# Substitutions in a minibinder against a bacterial DUF5666 protein

The target is a bacterial DUF5666 domain-containing protein.

Target sequence: MFRRLSLLTTLCLLAAAGVARSTTVIPPSFEALVSSANTIFVGEVMNVRAEWDTTPSGRAIITLVTFRVEEVWKGNLGAVTQLEFLGGEIGELGMKVEGMPVFRLGQRDVLFVSDEVRTVSPLVGFMHGRMRVERDTVSGVDRVRTFDGRALGSVVQIGPQRATPSLASITPMRLSDLASAVRARAAAARQR

Starting binder sequence: MKEIYLAIEISLGGDIPITLFRKSKPVPIEELIEFVEEFVAYLEEQGLDPEVDESLLDIEDFE

Folding the sequences together gives this model.
């Protein structure tokens, strides 16, 4: 397929006053996150590296994120695992996929991963398949936040329209409580 | 002073915007167009049908 860019090949400087585009993904419920994931784990980011993925027809920039695996809640993993995400920067060229999670060294995350063929992201629900883990420095307790940093008070707040940030939660739930909920849900599915 | 990069946006199924950009100044647009063509071919090889937005974008908002 040939795409003509002739109307827009002239350099234009535009004010950023236009409508921002965003990725439109319906947030999965907690049940859907757990059931759709083949692997659910807690990981610490050990390395982030962009590289070319070259095929006979073309190429893309991908970002390889290497995790130290702290816990596995569903599925099987070794001590280290790597996930591949579309996008990144190499030299002067870049590719930004709107809504794609950005990972930094030392960050700890809960990841809901699907084994199904995925060209763009390995995560269930795109950005929603990543939750942040932060240690409360006062108590030493690990607590969970949504992909965008809001407190996640309980699993019933996951999903469409239930993620409103009004007065829904002022204390992020314990990582251990999320682990128990995931394991309980995964065990119920196996009883079928 | 903010830097201005040339960018071309494409979309997967109308739902996922993907912005390809080049950071250099002055920017020869031909290299960006080649990258877009290569990425479109990459996606089509994966069975996807991307739509190219023929508008140029100011990418200062990436950062």
């Amino acid at each position: 397929m040939f795409r003509r860019l002739s109307l827009l090949t002239t350099l234009c400087l535009l004010a950023a006053a236009g409508v921002a585009r965003s990725t439109t993904v319906i947030p999965p419920s907690f049940e859907a996150l757990v059931s759709s994931a083949n692997t659910i784990f807690v990981g610490e980011v050990m390395n982030v590296r962009a590289e070319w993925d070259t095929t006979p027809s073309g190429r893309a920039i991908i970002t390889l994120v290497t995790f130290r695996v702290e816990e596995v809640w569903k599925g099987n993993l070794g001590a280290v695992t790597q996930l591949e995400f579309l996008g990144g920067e190499i030299g002067e060229l870049g590719m930004k996929v709107e809504g794609m999670p950005v990972f930094r060294l030392g960050q700890r995350d809960v990841l809901f991963v699907s084994d199904e063929v995925r060209t763009v992201s390995p995560l269930v629900g795109f950005m929603h398949g990543r939750m942040r883990v932060e240690r409360d420095t006062v108590s030493g307790v690990d607590r969970v936040r949504t992909f965008d940093g809001r407190a996640l008070g309980s699993v019933v707040q996951i999903g469409p329209q239930r993620a409103t940030p009004s007065l829904a939660s002022i204390t992020p739930m314990r990582l251990s409580d999320l682990a128990s909920a995931v394991r309980a849900r995964a065990a119920a599915a196996r009883q079928r | 002073m903010k830097e201005i990069y040339l960018a071309i946006e494409i979309s997967l199924g109308g739902d996922i915007p993907i912005t390809l950009f080049r950071k250099s100044k002055p920017v020869p647009i031909e290299e960006l167009i080649e990258f877009v063509e290569e990425f479109v071919a990459y996606l089509e090889e994966q069975g996807l049908d991307p739509e190219v937005d023929e508008s140029l974008l100011d990418i200062e908002d990436f950062e």

Every structure described here, and every gain, loss or lack of change in binding, is a computational estimate rather than a measurement.

## Round 1: Ser51

With serine in place of the binder's Glu51, predicted affinity is maintained. Neither residue makes steady contact with the target from this loop, and the starting design remains the baseline.

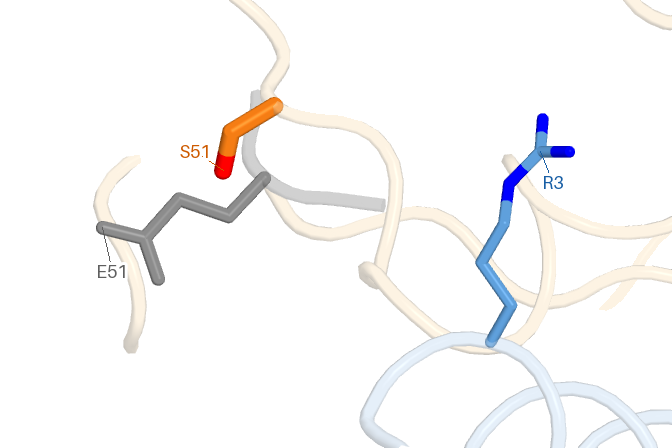
Serine in place of Glu51 near target Arg3, with the old side chain gray, the new one orange and target residues blue. Dashes in these pictures mark polar contacts in a single prediction; the text follows the consensus of the predictions, so the two can differ.

## Round 2: Tyr39, Ala52 and Pro54

Putting tyrosine in place of Phe39, alanine in place of Val52 and proline in place of Glu54 hurts predicted binding, so the baseline stands. In the binder's helix, Phe39 rests against target Ala60, Leu86 and Met95, whereas tyrosine loses Leu86. Ala52 grazes target Leu7, Pro54 meets target Thr10 and Leu11, and the binder shifts. A hydroxyl may suit the nonpolar patch poorly, but this round cannot separate the substitutions.

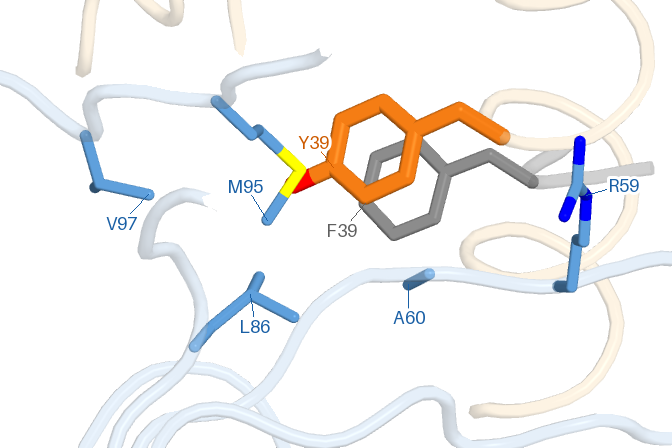
Tyrosine in place of Phe39, with target Arg59, Ala60, Leu86, Met95 and Val97.

## Round 3: Leu40, Trp53 and Tyr56

With leucine in place of Val40, tryptophan in place of the binder's Asp53 and tyrosine in place of Leu56, modelled binding stays put. The binder moves, and its loop position 53 trades a salt bridge with target Arg21 for a slight touch on target Leu14. Position 56 leaves target Leu8 and Leu11 for Gly18, while Leu40 only brushes the target. These loop contacts appear replaceable, and the baseline is unchanged.

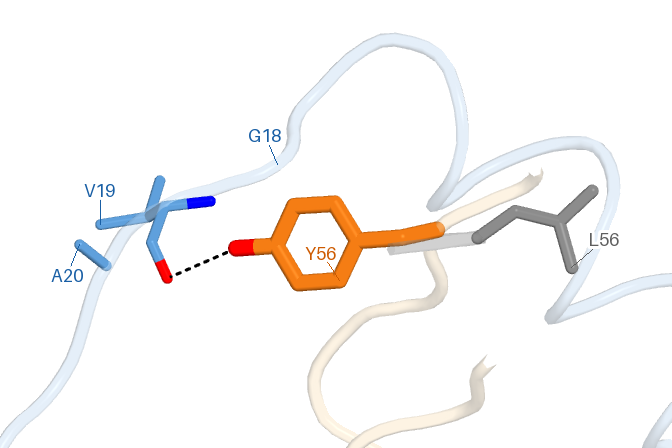
Tyrosine in place of Leu56 near target Gly18, Val19 and Ala20, with the old binder overlaid on the new pose.

## Round 4: Ala52

Introduced alone, alanine in place of Val52 is expected to preserve binding and is not retained. The pose shifts, but neither loop residue steadily touches the target. This suggests that the loss in round 2 involves Tyr39, Pro54 or the combination.

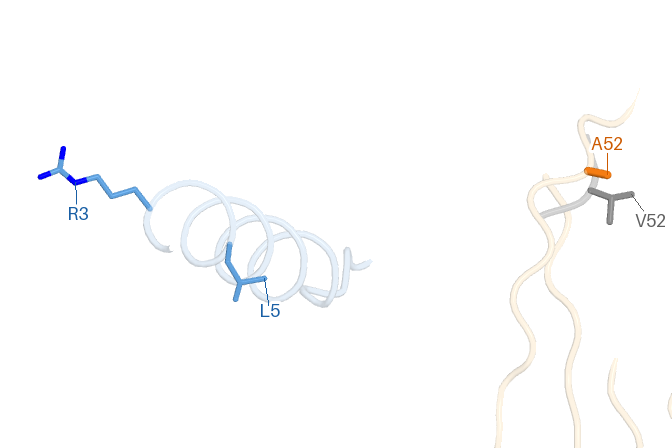
Alanine in place of Val52, with target Arg3 and Leu5.

## Round 5: Trp42

With tryptophan in place of Tyr42, predicted affinity increases, and this design becomes the baseline. From the binder's helix, tyrosine hydrogen-bonds to target Asp53 and lies against it and Thr55, Gly58, Arg59 and Ala60. Tryptophan keeps these contacts, reaches target Leu86 and adds a hydrogen bond to the backbone of target Asp53.

The larger ring probably fills the site more fully while still offering a hydrogen-bond donor. The gain comes despite a shift that separates binder Leu48 from target Thr119 and breaks binder Lys23's hydrogen bond to target Gly91.

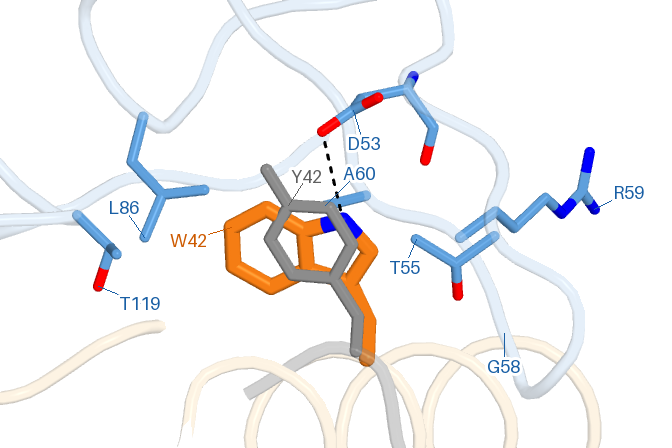
Tryptophan in place of Tyr42, with target Asp53, Thr55, Gly58, Arg59, Ala60, Leu86 and Thr119.

## Round 6: Tyr21

Tyrosine in place of Phe21 neither helps nor hurts computed binding, so the baseline keeps phenylalanine. Both strand residues lie against target Glu89, Gly94 and Met95 and share a backbone hydrogen bond with Gly94. Tyrosine adds a hydrogen bond to Glu89 as the pose shifts. Such a bond may merely replace one with water, bringing little net benefit.

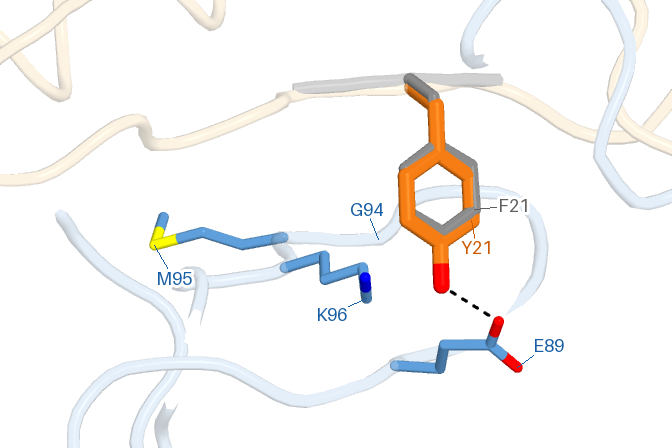
Tyrosine in place of Phe21 beside target Glu89, Gly94, Met95 and Lys96, with the old binder overlaid on the new pose.

## Round 7: Val21, Thr41 and Arg55

With valine in place of Phe21, threonine in place of Ala41 and arginine in place of Ser55, predicted binding goes down, and the set is dropped. Valine keeps the backbone bond to target Gly94 but loses the ring's contacts with Glu89 and Met95. Thr41 adds contact with target Gly58. Arg55 hydrogen-bonds to the backbone of target Val19 but brings its positive charge close to target Arg21. Lost packing and charge repulsion are both plausible causes.

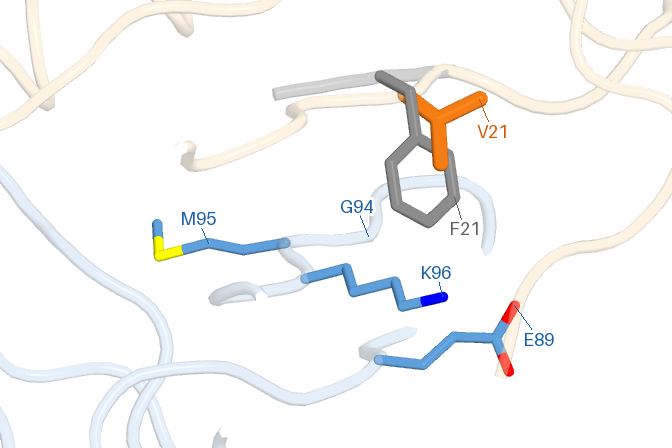
Valine in place of Phe21, with target Glu89, Gly94, Met95 and Lys96.

## Round 8: Asp26

Built into the baseline, aspartate in place of Pro26 tightens modelled binding and is carried forward. Neither loop residue has steady target contact. Nearby, binder Val27 gains contact with target Glu92, while binder Arg22 leaves Glu92 and Leu93. Removing proline may let the loop settle differently, but the contacts do not explain the gain.

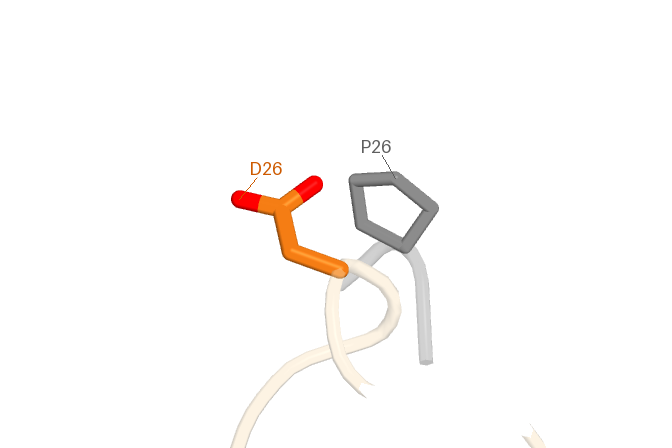
Aspartate in place of Pro26, with the old binder overlaid on the new pose and no target residue close enough to draw.

## Round 9: Leu46

Predicted affinity holds steady with leucine in place of Gln46. This helix position exchanges a glancing contact with target Thr55 for one with target Arg118, and the baseline stays.

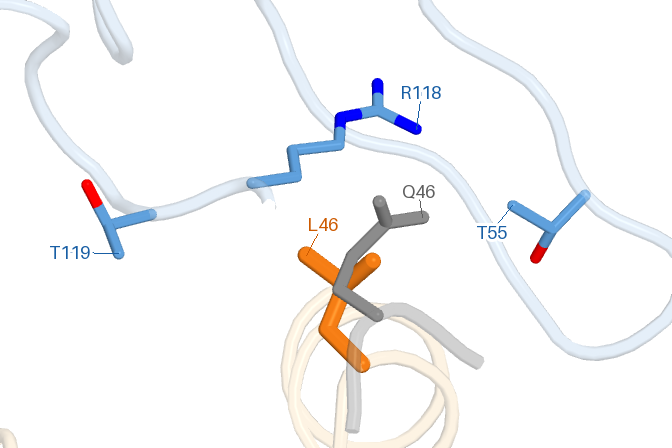
Leucine in place of Gln46, with target Thr55, Arg118 and Thr119.

## Round 10: Thr18, Tyr42 and Glu48

Combining threonine in place of Ile18, tyrosine in place of Trp42 and glutamate in place of Leu48 neither helps nor hurts predicted binding. Thr18 still meets target Met95 and Val97, Tyr42 loses target Leu86, and Glu48 gains a hydrogen bond to target Thr119. Because tryptophan outperforms tyrosine in round 5, another substitution may be compensating here. None is retained.

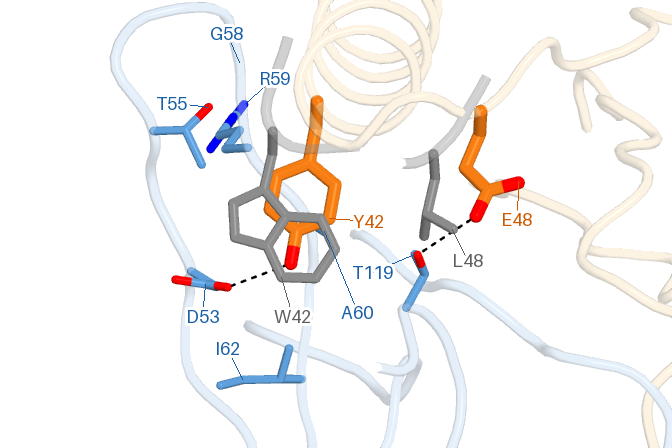
Tyrosine in place of Trp42 and glutamate in place of Leu48, with target Asp53, Thr55, Gly58, Arg59, Ala60, Ile62 and Thr119.

## Round 11: Ile19

With isoleucine in place of Thr19, computed binding stays level, as does the baseline. The strand pairing rearranges: position 19 gives up its backbone bond to target Lys96 and rests against Val97, while binder Leu20 and Ile18 form backbone bonds with target Lys96 and Glu98, respectively. The strand seems able to pair in more than one way.

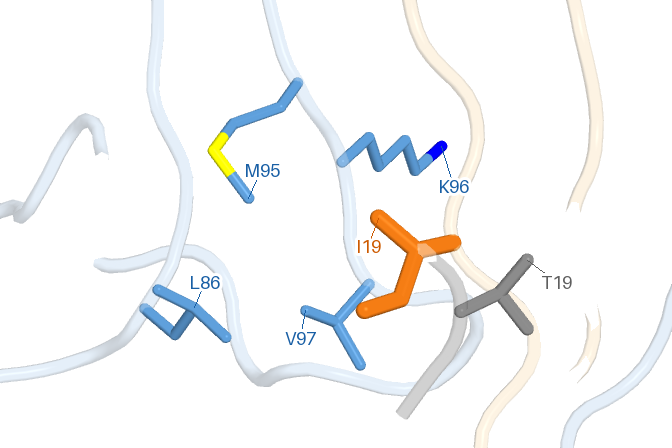
Isoleucine in place of Thr19, with target Leu86, Met95, Lys96 and Val97.

## Round 12: Leu33, Ile42 and Ala58

Together, leucine in place of Ile33, isoleucine in place of Trp42 and alanine in place of Asp58 are expected to preserve binding, and are not adopted. Positions 33 and 58 make no steady target contact. Ile42 retains only target Gly58 and Arg59, losing the hydrogen bonding to target Asp53. New contacts from binder Glu31 to target Leu93 and binder Gln46 to target Thr119 may compensate, so a ring at position 42 does not appear indispensable.

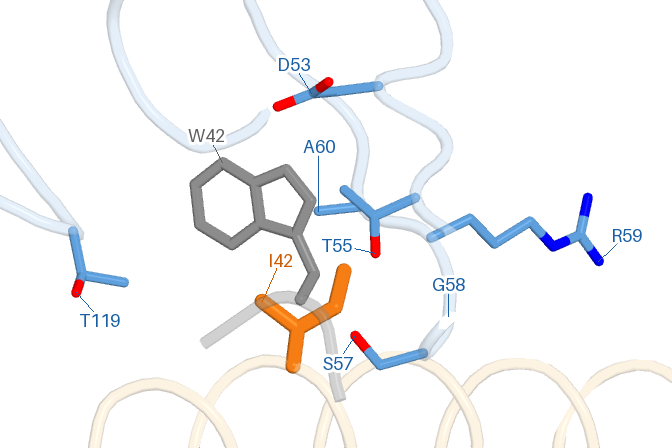
Isoleucine in place of Trp42, with target Asp53, Thr55, Ser57, Gly58, Arg59, Ala60 and Thr119.

## Round 13: Val59

With valine in place of Ile59, predicted affinity is maintained. This loop position has no lasting target contact either way, and the baseline keeps isoleucine.

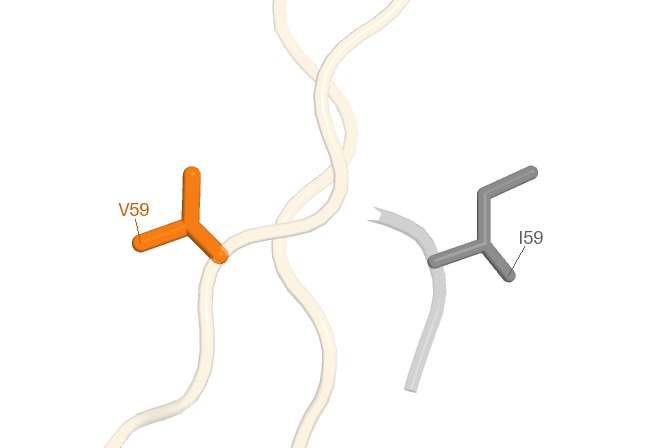
Valine in place of Ile59, with the old binder overlaid on the new pose and no target residue within drawing range.

## Round 14: Trp17, Ile56 and Ile58

Tryptophan in place of Pro17, with isoleucine in place of both Leu56 and Asp58, neither improves nor harms modelled binding. Trp17 keeps target Arg21 and the backbone bond to Glu98 but loses Ser22 and Thr23. Position 56 leaves target Leu11 and skims Thr10, while position 58 stays out of contact. Added bulk brings no evident benefit, and the baseline stands.

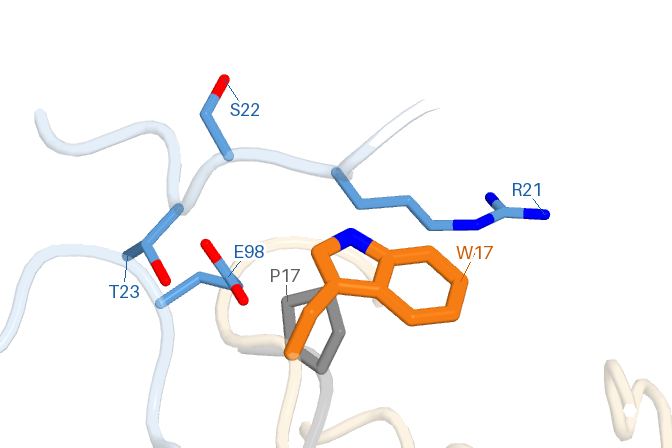
Tryptophan in place of Pro17, with target Arg21, Ser22, Thr23 and Glu98.

## Round 15: Gln41

With glutamine in place of Ala41, predicted binding stays put. Both helix residues touch target Ser57, and the longer side chain finds no further partner. The baseline keeps alanine.

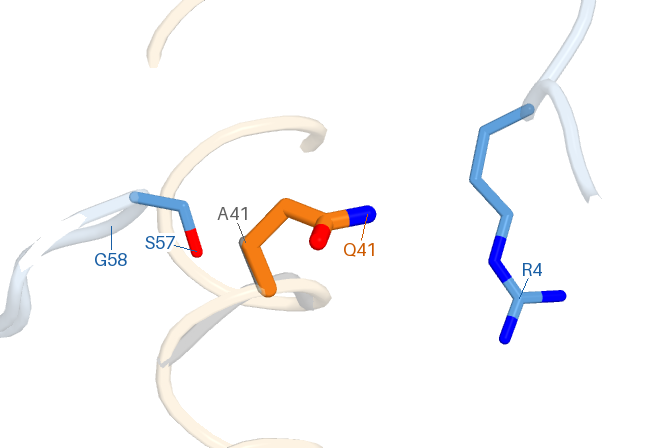
Glutamine in place of Ala41 near target Arg4, Ser57 and Gly58, with the old binder overlaid on the new pose.

## Round 16: Thr17, Tyr21 and Glu48

Introducing threonine in place of Pro17, tyrosine in place of Phe21 and glutamate in place of Leu48 tightens predicted binding, and all are kept. Thr17 retains the backbone bond to target Glu98 and adds hydrogen bonds to target Ser22 and Thr23. Unlike proline, threonine offers both a hydroxyl and a backbone NH. Tyr21 hydrogen-bonds to target Glu89, and Glu48 to target Thr119, while binder Asp53 loses its salt bridge with target Arg21.

Tyr21 is neutral alone on an earlier baseline, and Glu48 appears in a neutral combination. Thr17 is therefore a plausible contributor, but no variant isolates it.

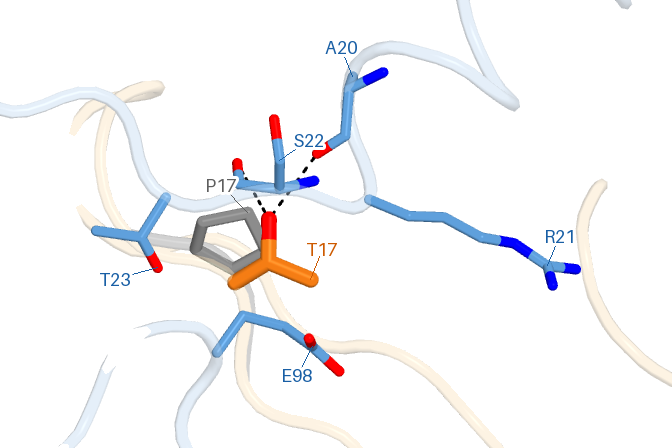
Threonine in place of Pro17, with target Ala20, Arg21, Ser22, Thr23 and Glu98.

## The final design

The best design, from round 16, carries Thr17, Tyr21, Asp26, Trp42 and Glu48. It is predicted to bind far better than the starting design, and its interface is modelled with confidence.

Final binder sequence: MKEIYLAIEISLGGDITITLYRKSKDVPIEELIEFVEEFVAWLEEQGEDPEVDESLLDIEDFE

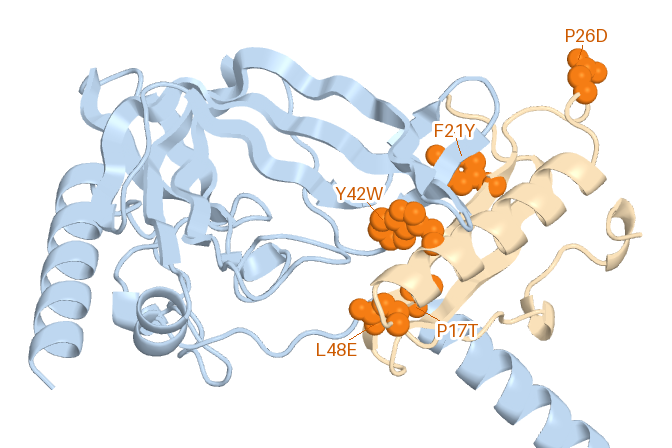
The whole final complex, with the target pale blue, the binder pale orange and the side chains that differ from the start as orange spheres.

## What the target wants from a binder

The predictions favor a binder strand whose positions 17, 19 and 21 pair with the backbone of target Glu98, Lys96 and Gly94, followed by Lys23 forming a salt bridge with target Glu89. The best design has a small polar residue at 17 and an aromatic ring at 21. Its nonpolar Ile18, Leu20, Phe35 and Phe39 gather around target Met95, although threonine at 18 is tolerated in one combination.

Along the binder's helix, Glu38 pairs with target Arg59, and tryptophan is favored over tyrosine at 42, where it spans target Asp53 and Leu86. In the binder's loops, aspartate is favored over proline at 26 for unclear reasons, and glutamate at 48 provides a partner for target Thr119.

The predictions caution against tyrosine at 39, proline at 54, valine at 21 and a positive charge beside target Arg21, though each appears only within a losing combination. Single substitutions at 41, 46, 51, 52 and 59 bring no predicted gain.